Interviewer: The target is human galectin-1: ACGLVASNLNLKPGECLRVRGEVAPDAKSFVLNLGKDSNNLCLHFNPRFNAHGDANTIVCNSKDGGAWGTEQREAVFPFQPGSVAEVCITFDQANLTVKLPDGYEFKFPNRLNLEAINYMAADGDFKIKCVAFD

The starting minibinder is: MPSLKGLEFDFDELIEEAERAVNEGLEEVEIPLSEKYRVIIAPVYRIEDGEEQTFAKYIILDKDGNVVAEFELNITEAYRLQ

Co-folded model of the target and the binder:
């Protein structure tokens, strides 16, 4: 696990956060958390290769004041164990937009109504190689 | 608040610089990121889950010395196996 925590980011609506990393050859899952802090996540992004009874499923949620919201599961899984993957995230008042490998993307509602993303944490079977801001 | 737009952080390079600080016994090192920004890199040693772990703290500063971002990366595996 990579264990990256970023703070003080001040990412504003329309700005793009790009995260590139290596998916472990035996990956079970990884997590990217975005929000205000660890207890206030506008996006918990959790690709599950084989974890928690899920196979090849992206699970997303929010956390508000330490409390998880309702899970959303996405229909696509464009991640491969042992490969390099890049995820691009932007947001506006209504949604986060998550761009995935191979041209896929999805939206996740901005349930916390955060005006800036200040916090990112990466964990699990994904070794961070690059973080960039566009 | 200053914007990170246009910046890219290469963690292979940043880990190498943190490892140098650990190996040379330095409390911190400072390297440029661009003409406008620099990074201060400091090893941080902690007990996490009952095990000693090494983290690299990265503090991004603008020309005026304002902190514009912070990263903390667990480098225990990279350091311990070197």

Designer: All structures and binding outcomes here are computed, not measured.

Interviewer: How do the binder swaps Glu8 to Phe, Ala69 to Tyr, Phe71 to Met and Leu73 to Val affect the bound state?

Designer: It is predicted to be greatly destabilised. Tyr69 gains packing against target Leu9 and Phe133, but Met71 loses the ring's contact with target Leu4, and binder Glu70 loses its backbone hydrogen bond to target Ser7. Disturbed strand pairing may outweigh the gains.

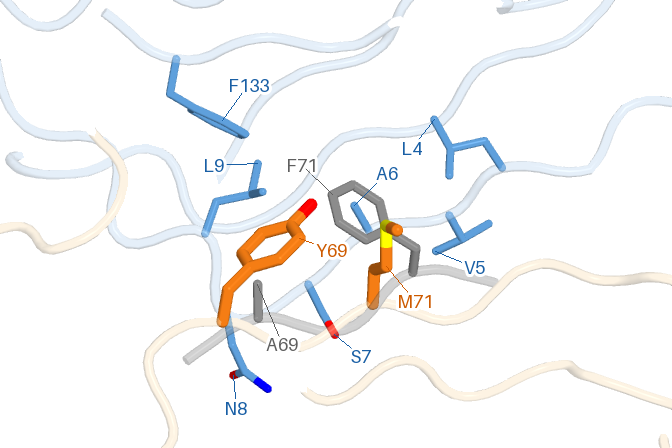
Phe71 to Met and Ala69 to Tyr near target Leu4, Ala6 and Leu9, with old side chains gray, new ones orange and target residues blue. Throughout, dashed lines are the polar contacts of just the one model drawn; the discussion ignores those that don't recur across predictions.

Interviewer: Do Lys5 to Tyr, Leu7 to Phe, Asp12 to Glu and Asn74 to Ser compromise binding relative to the start?

Designer: Yes, predicted binding weakens. Their backbone bonds and the salt bridge to target Lys129 survive. Binder Leu4 loses contact with target Leu9, but other contacts form, so the cause is unclear.

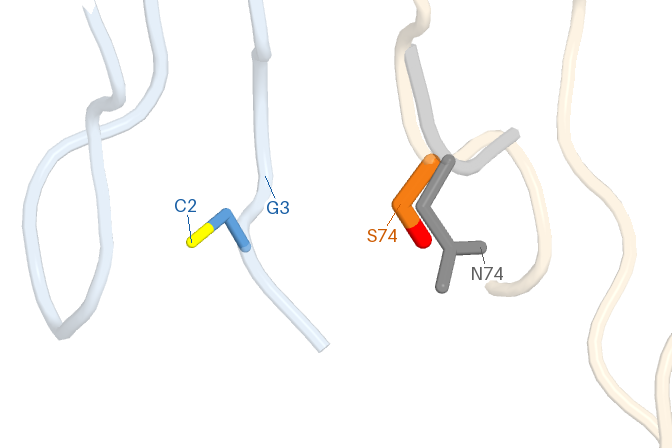
Asn74 to Ser beside target Cys2 and Gly3.

Interviewer: Weaker or stronger: the candidate with Lys5 to Tyr, Gly6 to Tyr, Phe71 to Val and Glu72 to Leu?

Designer: Much weaker, as modelled. The backbone bonds persist, but position 5 largely lets go of target Asp134, and binder Leu4 again leaves target Leu9. Valine may also fill phenylalanine's space poorly, though no swap is isolated.

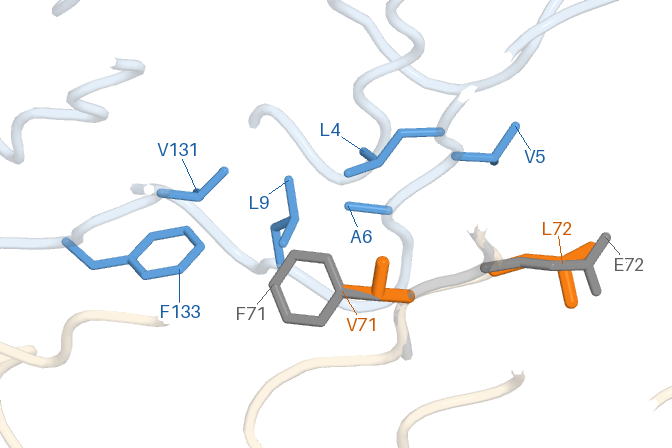
Phe71 to Val and Glu72 to Leu near target Leu4, Val5 and Ala6.

Interviewer: What's the verdict on Met1 to Thr, Leu4 to Met, Leu7 to Met and Phe71 to Ile?

Designer: Neutral: predicted binding is about unchanged. Thr1 now rests against target Asn10, and the other three keep their contacts, suggesting that similar hydrophobic side chains can stand in.

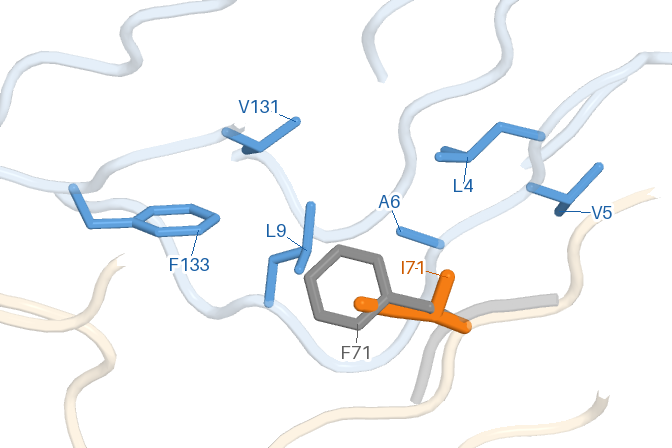
Phe71 to Ile near target Leu4 and Ala6.

Interviewer: Does Met1 to Gly bring about stronger binding?

Designer: No, it is expected to roughly match the start. Either residue only grazes target Asn10, so the methionine side chain probably contributes little.

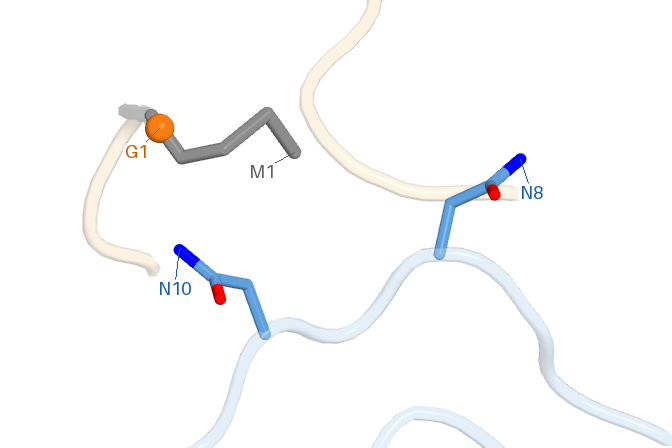
Met1 to Gly near target Asn8 and Asn10.

Interviewer: How does Phe71 to Ile alone change affinity?

Designer: Computed affinity stays about level. Isoleucine still lies against target Leu4 and Ala6, so this patch apparently needs no aromatic ring.

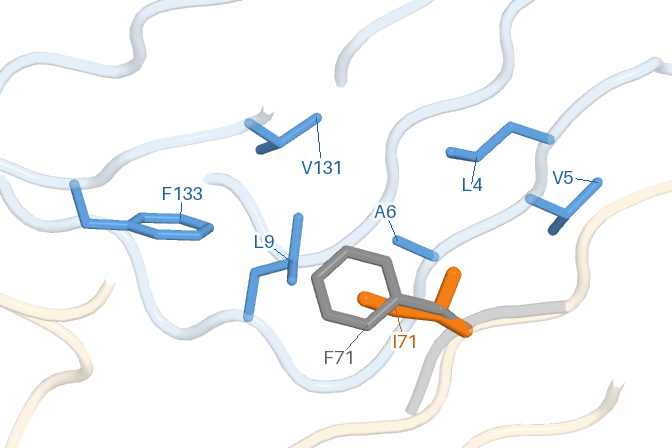
Phe71 to Ile among target Leu4, Ala6, Val131 and Phe133.

Interviewer: What do Leu4 to Val, Phe11 to Trp, Glu72 to Leu and Asn74 to Trp do to the bound state?

Designer: The prediction is that they probably destabilise it. All four keep their contacts, while Trp11 adds target Cys130 and Trp74 adds target Ala1. The contacts don't explain a decline, though the bulky rings might fit awkwardly.

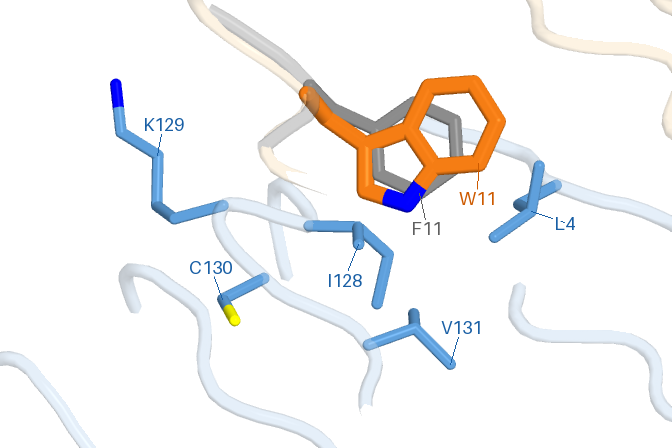
Phe11 to Trp near target Leu4, Ile128, Cys130 and Val131.

Interviewer: Do Leu7 to Tyr, Glu8 to Met, Phe11 to Ile and Leu73 to Phe compromise binding?

Designer: Yes, severely, in the prediction. Ile11 lacks the ring's contact with target Leu4. Phe73 spreads over the target's first residues, while binder Asn74 loses its backbone bond to target Gly3 and binder Leu4 leaves target Leu9. Any of these losses could contribute.

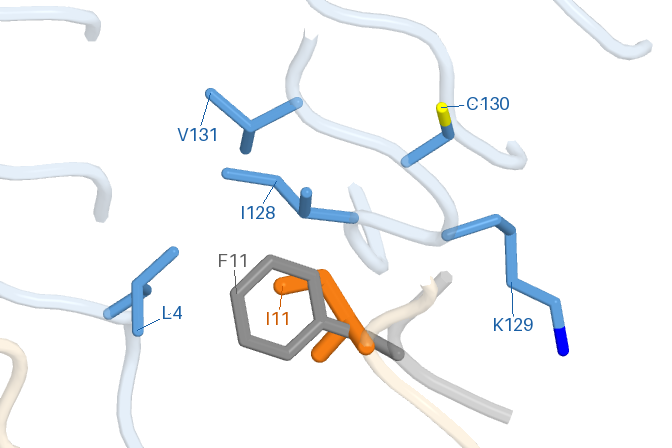
Phe11 to Ile near target Leu4, Ile128 and Val131.

Interviewer: Weaker or stronger: the binder with Phe9 to Leu?

Designer: Stronger, as computed, so it replaces the start as the best design so far. Position 9 keeps its backbone bond to target Val131 but stops packing against target Phe133. Binder Leu7 now packs there, and binder Phe71 reaches target Val131. The smaller side chain may let its neighbours settle onto this hydrophobic surface.

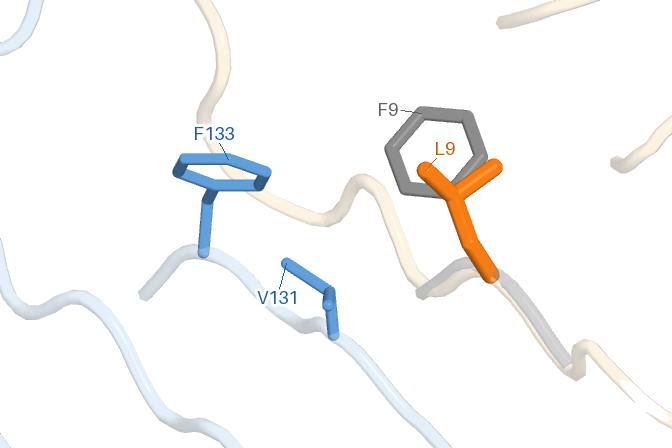
Phe9 to Leu beside target Val131 and Phe133.

Interviewer: What's the verdict on adding Met1 to Gly, Ile15 to Val, Glu72 to Leu and Leu73 to Tyr?

Designer: Favourable: predicted binding improves slightly, and all four carry forward. Tyr73 keeps contact with target Leu4 and adds packing and a hydrogen bond to the backbone at target Ile128, which suits a ring tipped with a hydroxyl. Leu72 retains the backbone bond to target Val5, while Gly1 and Val15 make no lasting contact. The credit belongs to the group.

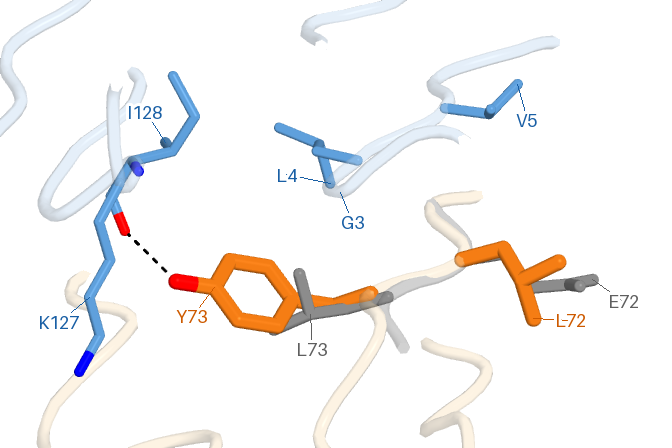
Leu73 to Tyr and Glu72 to Leu near target Leu4, Val5 and Ile128.

Interviewer: Do Pro2 to Ala, Glu48 to Asp, Ile75 to Leu and Thr76 to Tyr strengthen binding over the best design so far?

Designer: No, modelled binding is similar, and they are dropped. Ala2 only brushes target Asn10, and Asp48, like glutamate, hardly reaches target Ala1. The other two stay off the interface.

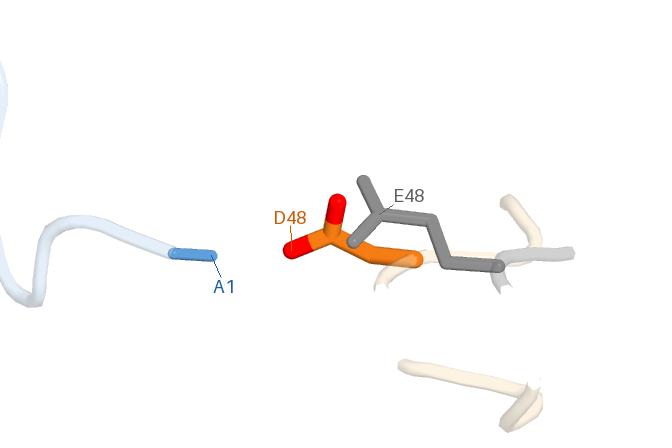
Glu48 to Asp near target Ala1.

Interviewer: How do Leu4 to Lys, Ile31 to Leu, Val39 to Ile and Tyr73 to Leu change affinity?

Designer: Predicted affinity hardly moves, so none is kept. Lysine's long chain preserves packing on target Leu9 and Phe133, and it adds a hydrogen bond to that leucine's backbone. Leu73 loses the contacts with target Ile128, while positions 31 and 39 make no steady contact. Gain and loss may cancel, or both may be small.

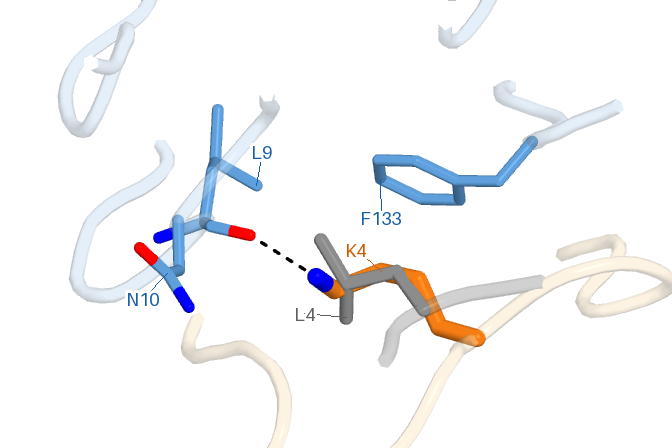
Leu4 to Lys near target Leu9, Asn10 and Phe133.

Interviewer: How would you characterise the impact of Phe55 to Tyr on the bound state?

Designer: It is essentially unaltered in the model, so Phe55 stays. Either ring only skims the target's amino terminus, apparently leaving the hydroxyl little to do.

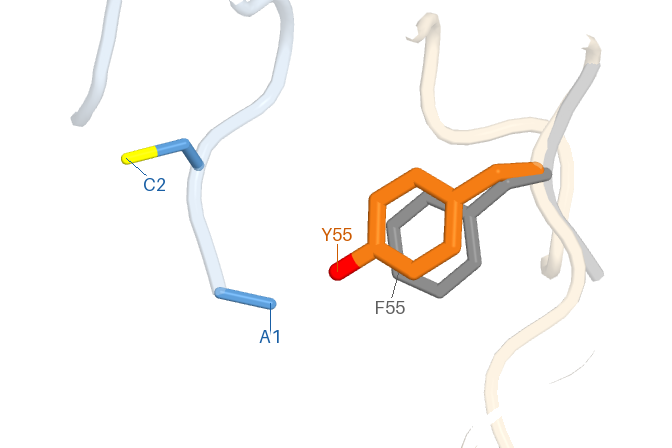
Phe55 to Tyr near target Ala1 and Cys2.

Interviewer: Do Glu19 to Leu, Glu24 to Lys, Lys57 to Leu and Val68 to Ala compromise binding relative to the best design so far?

Designer: No, they are a predicted improvement and are kept. Helix positions 19 and 24 and strand position 57 make no sustained target contact, and position 68 still only grazes target Asn8 and Leu9. Binder Gly1 gains a hydrogen bond to target Asn10, but neutral candidates show that too. The contacts don't explain the gain; an effect on the binder's own fold is possible.

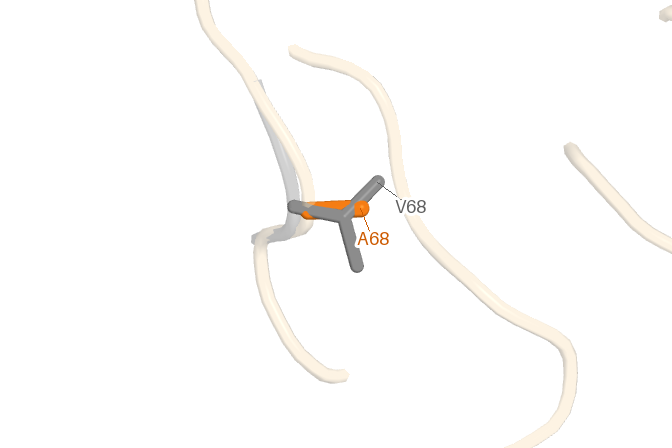
Val68 to Ala, with no target residue close enough to be drawn.

Interviewer: Which candidate is best overall?

Designer: That one, predicted to bind far better than the start. It carries Met1 to Gly, Phe9 to Leu, Ile15 to Val, Glu19 to Leu, Glu24 to Lys, Lys57 to Leu, Val68 to Ala, Glu72 to Leu and Leu73 to Tyr.

Its sequence is: GPSLKGLELDFDELVEEALRAVNKGLEEVEIPLSEKYRVIIAPVYRIEDGEEQTFALYIILDKDGNVAAEFLYNITEAYRLQ

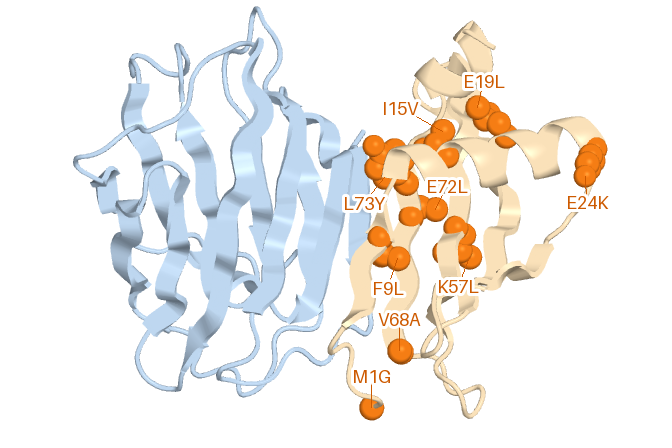
The whole final complex, with the target pale blue, the binder pale orange and side chains that differ from the start as orange spheres.

Interviewer: What does this target want from a binder?

Designer: The predictions favour backbone pairing along two target strands: binder positions 6, 7, 9 and 11 with target Phe133, Val131 and Lys129, and binder positions 70, 72 and 74 with target Ser7, Val5 and Gly3.

Among binder side chains, they favour leucine over phenylalanine at 9, the only gain traced to a single swap. Position 71 accepts phenylalanine or isoleucine, and position 4 a chain that covers target Leu9 and Phe133. The best candidate retains Phe11 against target Ile128 and Val131, and an acid at 12 facing target Lys129. Tyrosine suits 73, though it seems dispensable.

They disfavour candidates that break the backbone pairing or pull position 4 off target Leu9. Methionine or valine at 71, and isoleucine or tryptophan at 11, also warrant caution, although each appears only alongside other swaps.